Student: The target is a thioredoxin family protein from Actinomycetota, possibly a single domain of it: MGRFGATQAPRVVLYKAEGCHLCGRAKAQLAELRDELGFELVEIAIDSDPELESRYRELIPVVEIDGERVCTYYVQPEPFRRKLAAAQAAAETTGL

The starting antibody Fv, with each chain numbered sequentially: VH: EVQLVESGGGLVKPGGSLKLSCAASGFTFSSYGMSWVRQTPEKRLELVAHISGSGGTTYYPDTVKGRFTISRDNAKNTLYLQMSSLKSEDTAMYYCTRLGYADRRYDYWGQGTTLTVSS VL: DIVMTQSHKFMSTSVGDRVSITCKASQDIIEAVAWYQQRPGQSPKLLIYSADYRATGVPDRFTGSGSGTDFTFTISSVQAEDLAVYYCQQLYELPFTFGGGTKLEIK

Backbone model:
């Protein structure tokens, strides 16, 4: 039985690929931000998914918050903090 | 073995037009973005056009925008550069190169084809 | 556009010496830098990408380092065949721009 009525934390997705060394840097930055700010971090490899490769191939690493793209290729911590805070505020405004 | 072979270079008067080709082999062509990079007589390297693997996205720096058109025929494994309104500063060796992933890098280059723009 | 600056156009060295070539980016590009070798009469050849990863088949004497804005390419023991021009390039954002090149001369 899950928790009912709890505010959902923003979902942060890192799109990455095998052999992407800049993706490793982005993951480390996001892990530190997660430990500080408290969000769910999901990593999705684009390898072997034609739709994801078409969308992200030349842009990776790509970071999305609740489906909105916030960073490409490079994570900037201060813009990320602002976008995360906005996503958290929007979730509270919708009443759950 | 990955191979890129450029052709179509030559001597053109200012204001003229020329179309470059690059024949690709040894890899799944449609899976890779491709670029034209030129090397000026002063040995400077400059990106002049980029096209995504599908052909759906292109990029041109301001120096050539409106004058150059990159295209690709994935069925023929061929990359093209249509150049018009040519200027003397377009004189260069033109290379076809592949954008490697996952970390971006130009991992394979052709031998180049020379364009000379002279009156 | 991101400007990549190689402050030395020419560098002289001797076979067996260690040489380092520098490249500075006009903004933080993390590790999004590649290094290319161009021997006389040849096209550029990728040596290093993502600041410090060697491309396949590149000898161990070639290394890269740095992050942010300051990048270094090093040949640990120069060989006669290393006579070439070396270019850095940023691949952080379009247009992917190159440094002006550094010609390594063997004396």
């Amino acid at each position: 039985m899950g928790r009912f009525g709890a505010t959902q934390a923003p979902r942060v997705v890192l799109y990455k690929a095998e052999g992407c060394h800049l993706c490793g840097r982005a993951k480390a930055q996001l892990a530190e931000l997660r430990d500080e700010l408290g969000f769910e971090l999901v990593e999705i490899a684009i390898d072997s998914d034609p739709e994801l490769e078409s969308r992200y191939r030349e842009l990776i690493p790509v970071v999305e918050i609740d489906g909105e793209r916030v960073c490409t290729y490079y994570v900037q911590p201060e813009p990320f903090r602002r976008k995360l805070a906005a996503a958290q505020a929007a979730a509270e405004t919708t009443g759950l | 073995e990955v191979q890129l072979v450029e052709s179509g270079g030559g001597l053109v008067k200012p204001g003229g037009s020329l179309k470059l080709s690059c024949a690709a082999s040894g890899f799944t062509f449609s899976s890779y973005g491709m670029s034209w990079v030129r090397q000026t007589p002063e040995k400077r390297l400059e990106l002049v056009a980029h096209i995504s693997g599908s052909g759906g996205t292109t990029y041109y720096p301001d120096t050539v925008k409106g004058r150059f058109t990159i295209s690709r025929d994935n069925a023929k494994n061929t990359l093209y550069l249509q150049m018009s309104s040519l200027k003397s500063e377009d004189t260069a060796m033109y290379y076809c190169t592949r954008l490697g992933y996952a970390d971006r890098r130009y991992d394979y280059w052709g031998q180049g084809t020379t364009l000379t723009v002279s009156s | 556009d991101i400007v990549m600056t190689q402050s030395h156009k020419f560098m002289s060295t001797s076979v067996g010496d260690r040489v380092s070539i520098t490249c500075k980016a006009s903004q933080d590009i993390i590790e999004a830098v590649a290094w290319y070798q161009q021997r006389p009469g040849q096209s550029p050849k990728l040596l290093i990408y993502s600041a410090d990863y060697r491309a396949t088949g590149v000898p161990d004497r070639f290394t890269g380092s740095g992050s942010g804005t300051d990048f270094t390419f090093t040949i640990s023991s120069v060989q006669a065949e290393d006579l070439a021009v070396y270019y850095c390039q940023q691949l952080y954002e379009l247009p992917f721009t190159f440094g002006g090149g550094t010609k390594l001369e063997i004396k």

Tutor: Every structure and binding effect here is computed from modelled complexes, not measured.

Student: In CDR-H3, heavy Asp103 rests against target His21 and hydrogen-bonds to its backbone. Does Asp103Asn do anything to predicted binding?

Tutor: Yes, it weakens it, and the starting design remains the incumbent. The variant cannot be placed reliably on the target. Asparagine has much the same shape but no charge, so the carboxylate probably matters as a partner for backbone NH groups.

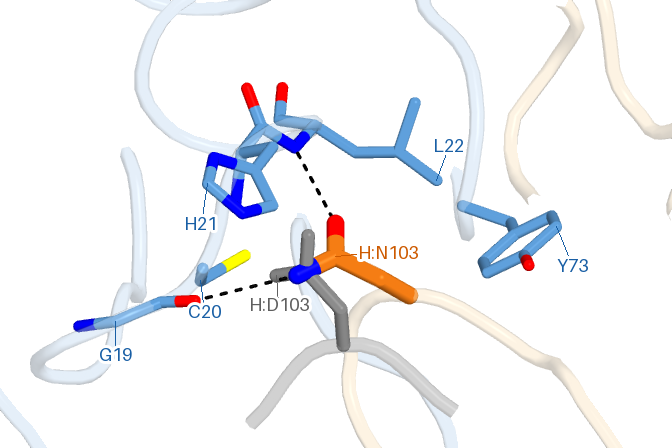
Heavy Asp103Asn near target Cys20, His21 and Leu22, with the old side chain gray, the new one orange and target residues blue. Dashes in these pictures mark polar contacts in a single prediction; the text follows the consensus of the predictions, so the two can differ.

Student: This step pairs heavy Ser52Asn with light Ile30Asn. The serine, in CDR-H2, grazes target Glu58, and the isoleucine, in CDR-L1, lies against target Tyr74. Gain, loss or neutral?

Tutor: A predicted gain, and both swaps enter the incumbent. Heavy Asn52 brushes target Ser54 and Glu58, light Asn30 still meets Tyr74, and heavy Tyr101 loses hold of Glu58. These contacts don't explain the improvement, and neither swap can be credited alone.

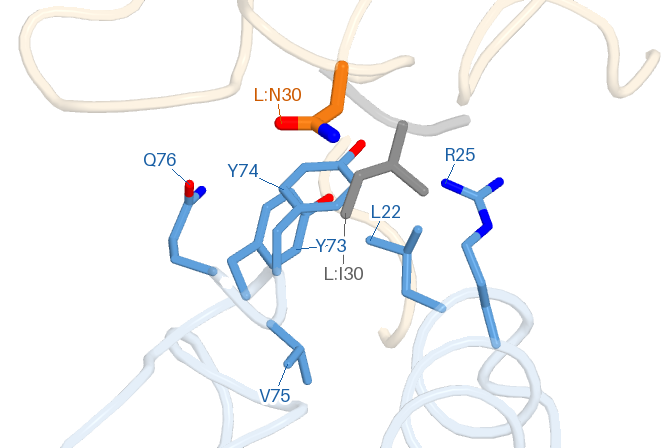
Light Ile30Asn near target Arg25, Tyr73 and Tyr74.

Student: Light Ala32, in CDR-L1, now touches target Tyr74 and makes a backbone hydrogen bond to it. How does Ala32Gly fare against the incumbent?

Tutor: It is predicted to fare worse, so alanine stays. Glycine keeps no consistent contact with the target. Removing the methyl group may cost some packing and loosen the loop.

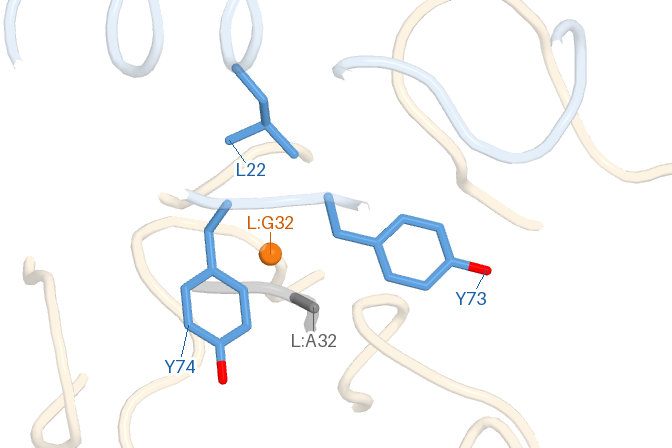
Light Ala32Gly near target Leu22, Tyr73 and Tyr74.

Student: Light Ser50, in CDR-L2, has no lasting contact with the target. Does Ser50Leu hurt or help?

Tutor: It helps predicted binding and joins the incumbent. Leucine settles against target His21 and Leu22, probably covering nonpolar surface that serine cannot reach. Heavy Asp103 also gains contact with target Cys20, and light Glu31 hydrogen-bonds to Tyr74, although light Ala32 lets go of that tyrosine.

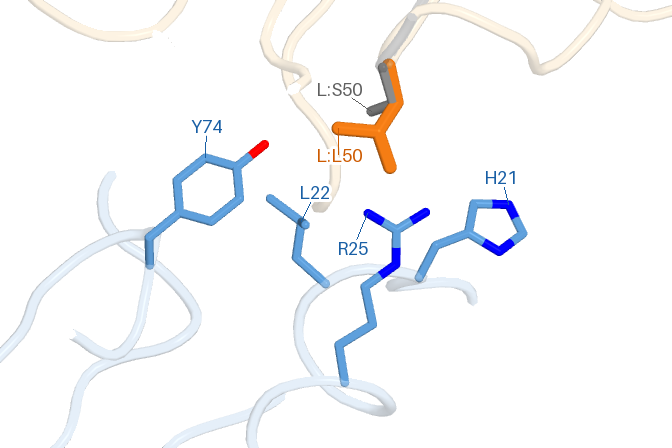
Light Ser50Leu near target His21 and Leu22.

Student: Take light Leu50Lys with light Tyr53Ile. The leucine covers target His21 and Leu22, and the tyrosine, also in CDR-L2, leans on His21. A stronger binder than the incumbent, or a weaker one?

Tutor: A far weaker one, by prediction, and both swaps are dropped. No dependable binding arrangement emerges. Lysine may be unwelcome on a nonpolar patch near target Arg25, and isoleucine gives up an aromatic partner for His21, but the effects cannot be separated.

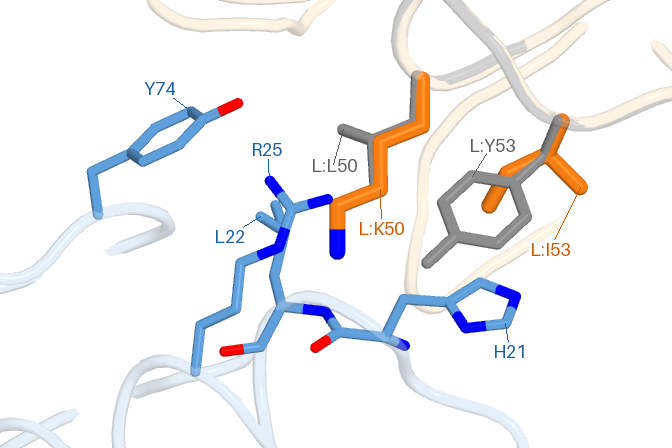
Light Leu50Lys and Tyr53Ile, laid onto the incumbent's pose, near target His21, Leu22 and Arg25.

Student: Heavy Ala102, in CDR-H3, touches target Cys20 and Ile60. Does Ala102Pro change binding at all?

Tutor: Yes, it is predicted to strengthen it, and proline is carried forward. Its ring lies against target Gly19 and Cys20, while heavy Tyr101 picks up Ile60 and the heavy Ser31 backbone bonds to target Arg57. Proline may steady the loop in a suitable shape while supplying compact nonpolar surface.

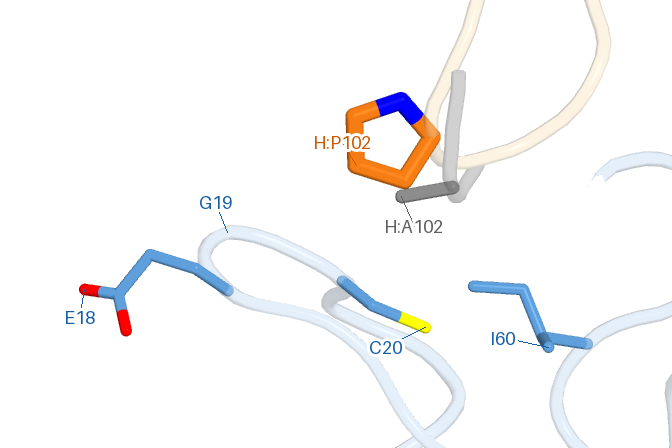
Heavy Ala102Pro near target Gly19, Cys20 and Ile60.

Student: Heavy Tyr32, in CDR-H1, only skims target Arg57. Would you label Tyr32Thr a gain, a loss or neutral?

Tutor: Neutral in the predictions, so tyrosine stays. Threonine skims target Glu58 instead. That glutamate loses heavy His50 and Leu99 but gains heavy Tyr101 and the heavy Gly53 backbone, so the exchange may roughly balance.

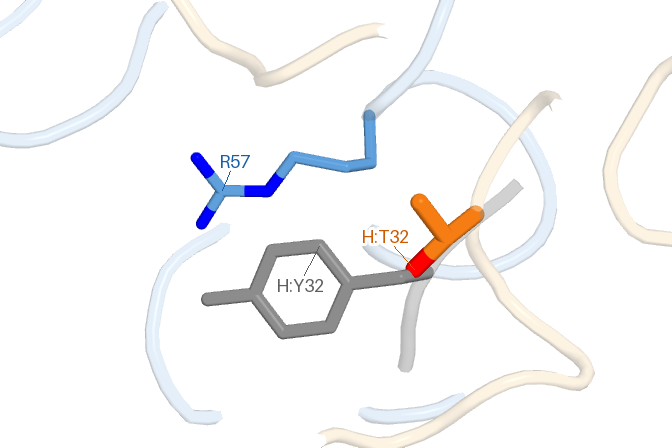
Heavy Tyr32Thr near target Arg57.

Student: Next door, heavy Gly33 makes faint contact with target Glu58. How does Gly33Asp compare with the incumbent?

Tutor: Its predicted binding is worse, and glycine stays. Aspartate puts a negative charge beside Glu58, which makes repulsion the likely cause. Heavy His50 and Leu99 lose that glutamate, and a new hydrogen bond to it from heavy Asn52 apparently doesn't compensate.

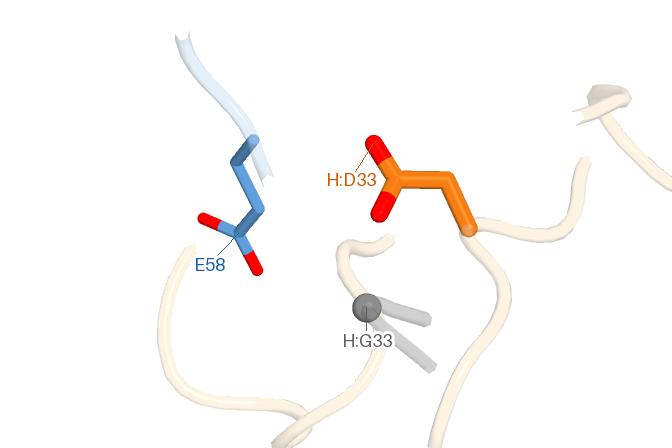
Heavy Gly33Asp near target Glu58.

Student: In CDR-H3, heavy Tyr101 lies against target Arg57 and Ile60. Heavy Arg104 hydrogen-bonds to the target Glu58 backbone, rests on Tyr73 and bonds to it through its own backbone. Do Tyr101Glu and Arg104Phe together help or hurt?

Tutor: They hurt predicted binding badly, and neither is kept. The model finds no trustworthy placement. The pair removes a positive charge and adds a negative one near Glu58, which is plausibly costly, but this step cannot divide the blame.

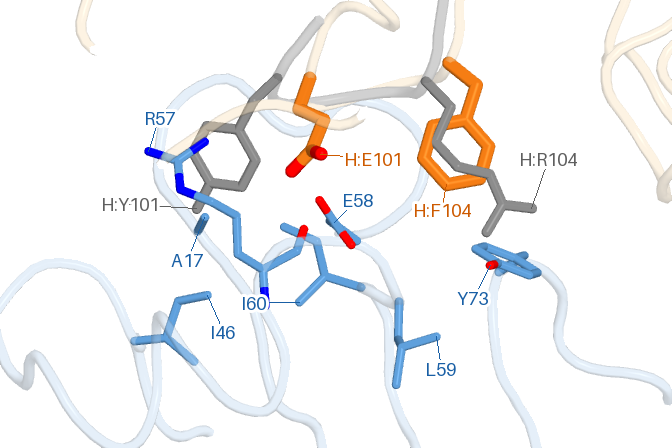
Heavy Tyr101Glu and Arg104Phe near target Arg57, Glu58, Ile60 and Tyr73.

Student: Light Glu31, in CDR-L1, forms a salt bridge with target Arg25 and hydrogen-bonds to Tyr74 through side chain and backbone. Is Glu31Leu stronger or weaker than the incumbent?

Tutor: Weaker, as computed, so glutamate stays. Leucine touches Arg25, but the salt bridge and the bonds to Tyr74 are gone. Nonpolar contact seems a poor substitute for charge pairing here.

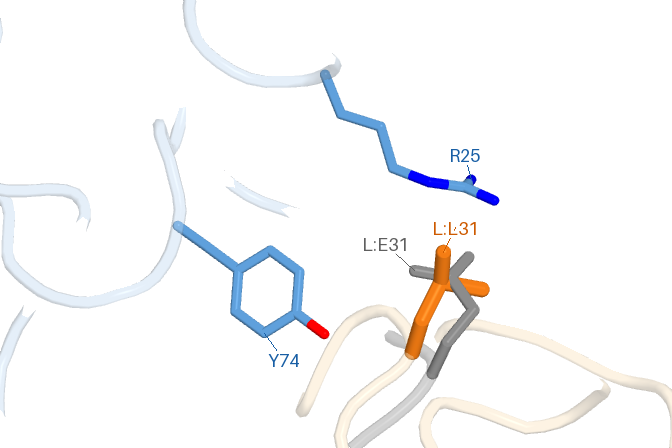
Light Glu31Leu near target Arg25 and Tyr74.

Student: Heavy Asn52 brushes target Ser54 and Glu58. Does Asn52Tyr do anything to binding?

Tutor: Not really, it is predicted to be neutral, and asparagine stays. Tyrosine lies against Glu58 and the heavy Gly33 backbone bonds to it, but heavy His50 and Leu99 lose packing there and heavy Arg104 loses its bond to the Glu58 backbone. The ring seems to trade contacts without a net benefit.

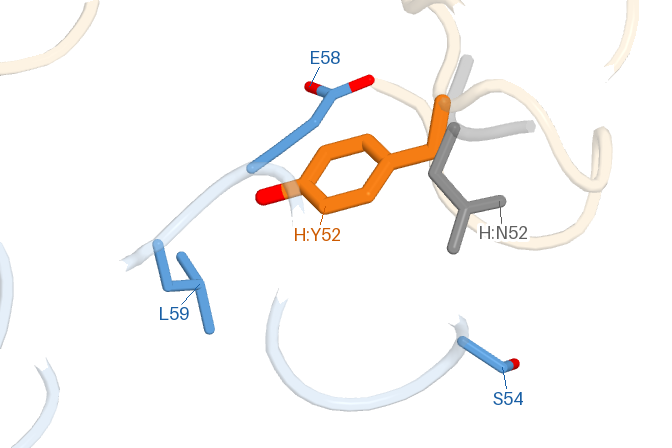
Heavy Asn52Tyr near target Ser54, Glu58 and Leu59.

Student: Heavy Arg104 links the target Glu58 backbone with Tyr73. Is Arg104His alone a gain, a loss or neutral?

Tutor: A predicted loss, so arginine stays. Histidine keeps the Tyr73 contacts but not the bond to Glu58, which also loses heavy His50 and Leu99. Similar losses were tolerated in the previous step, so arginine's positive charge and reach may matter beyond that hydrogen bond.

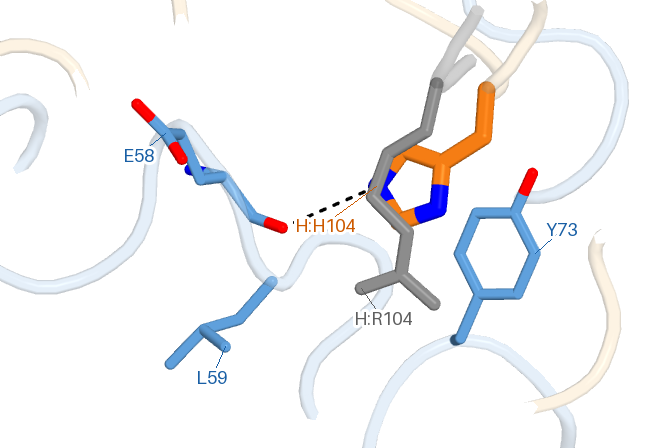
Heavy Arg104His near target Glu58, Leu59 and Tyr73.

Student: Now heavy Tyr101Phe with heavy Arg104Phe, where the tyrosine meets target Arg57 and Ile60 and the arginine meets Glu58 and Tyr73. How does that fare?

Tutor: Far worse in the predictions, and the incumbent stands. Heavy Phe101 retains Arg57 but not Ile60, and heavy Phe104 touches Tyr73 without the arginine's hydrogen bonds. Every variant lacking Arg104 has fallen behind, which points to its removal, though Tyr101Phe may contribute.

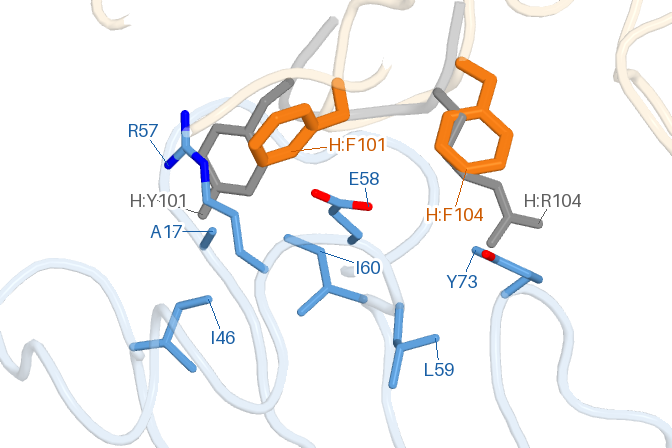
Heavy Tyr101Phe and Arg104Phe near target Arg57, Glu58, Ile60 and Tyr73.

Student: Heavy Gly53, in CDR-H2, is only just in reach of target Glu58. Light Tyr92, in CDR-L3, sits against target Tyr74 and hydrogen-bonds to Gln76. Does combining heavy Gly53Met and light Tyr92Ile help or hurt?

Tutor: Neither, by prediction, so both are left out. Methionine reaches target Glu53 and Arg57, while isoleucine keeps Tyr74 but loses the Gln76 bond. Each swap may matter little, or they may cancel.

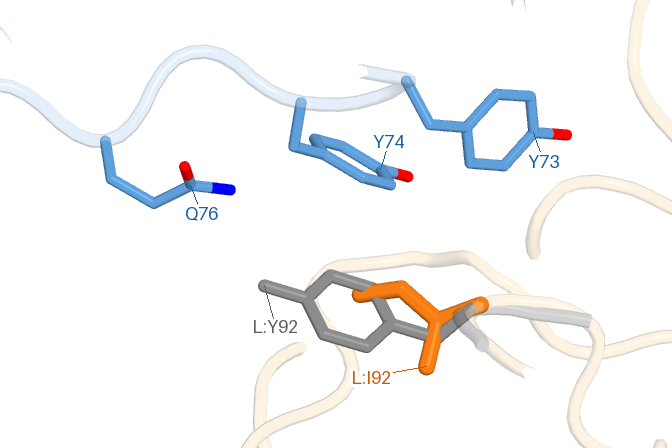
Light Tyr92Ile near target Tyr73, Tyr74 and Gln76.

Student: Heavy Tyr101 still lies against target Arg57 and Ile60. Does Tyr101Gly give a stronger or a weaker binder than the incumbent?

Tutor: A stronger one, as predicted, and it becomes the incumbent. The glycine backbone hydrogen-bonds to Arg57, heavy Tyr32 settles against that arginine, and heavy Ser54 forms a backbone-to-backbone bond with target Ser54. The bonds from heavy Ser31 to Arg57 and light Tyr92 to Gln76 disappear. Removing the ring may let the heavy loops fit more closely, and it suggests that losing tyrosine was not itself the trouble in the paired swaps.

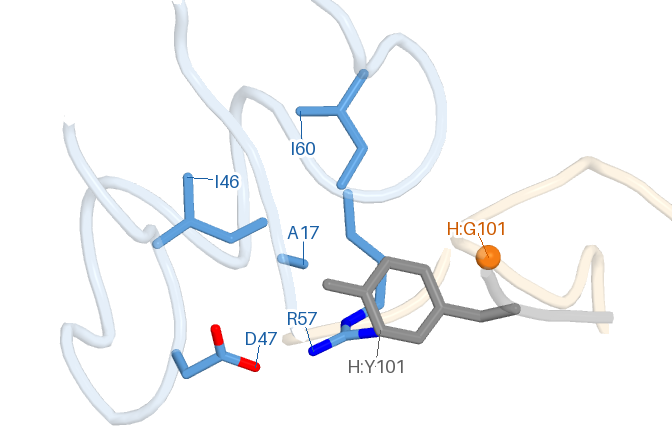
Heavy Tyr101Gly near target Ala17, Arg57 and Ile60.

Student: Light Ile29, in CDR-L1, has marginal contact with target Tyr74. Does Ile29Val affect binding at all?

Tutor: Not really, the prediction is neutral, and isoleucine stays. Valine is just as marginal, so trimming a carbon probably changes little that the target encounters.

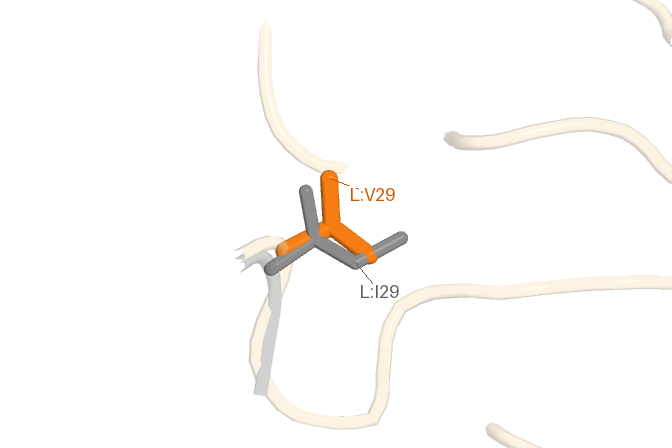
Light Ile29Val, with no target residue close enough to be drawn.

Student: Which design comes out best overall?

Tutor: The one carrying heavy Ser52Asn, Tyr101Gly and Ala102Pro with light Ile30Asn and Ser50Leu. It is predicted to bind far better than the start, with a confidently modelled interface.

Its sequence is: VH: EVQLVESGGGLVKPGGSLKLSCAASGFTFSSYGMSWVRQTPEKRLELVAHINGSGGTTYYPDTVKGRFTISRDNAKNTLYLQMSSLKSEDTAMYYCTRLGGPDRRYDYWGQGTTLTVSS VL: DIVMTQSHKFMSTSVGDRVSITCKASQDINEAVAWYQQRPGQSPKLLIYLADYRATGVPDRFTGSGSGTDFTFTISSVQAEDLAVYYCQQLYELPFTFGGGTKLEIK

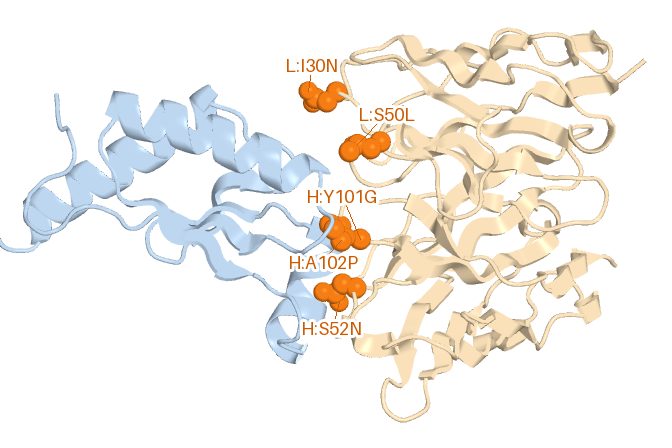
The whole final complex, with the target pale blue, the binder pale orange and side chains that differ from the start as orange spheres.

Student: So what does this target want from a binder?

Tutor: The predictions favor a CDR-H3 in which neighboring residues do distinct jobs. Glycine at heavy 101 offers its backbone to target Arg57, and proline at heavy 102 fits against Ala17, Cys20 and Ile60. Aspartate at heavy 103 bonds to the backbone of target His21 and Leu22, and long, positive arginine at heavy 104 spans Glu58 and Tyr73.

On the light chain, they favor an acid at 31 for target Arg25 and Tyr74, and a nonpolar leucine at 50 over His21 and Leu22, with light Tyr53 alongside. Light Asn30 and Tyr92 also meet Tyr74, though their individual worth is unsettled. Heavy 32, heavy 52 and light 29 tolerate some change.

They argue against an acid at heavy 33 beside target Glu58, stripping the charge from heavy 103, heavy 104 or light 31, glycine at light 32, and the pairing of light Lys50 with Ile53. More side chain is not automatically better: leucine improves predicted binding at light 50, while heavy 101 does best with no side chain at all.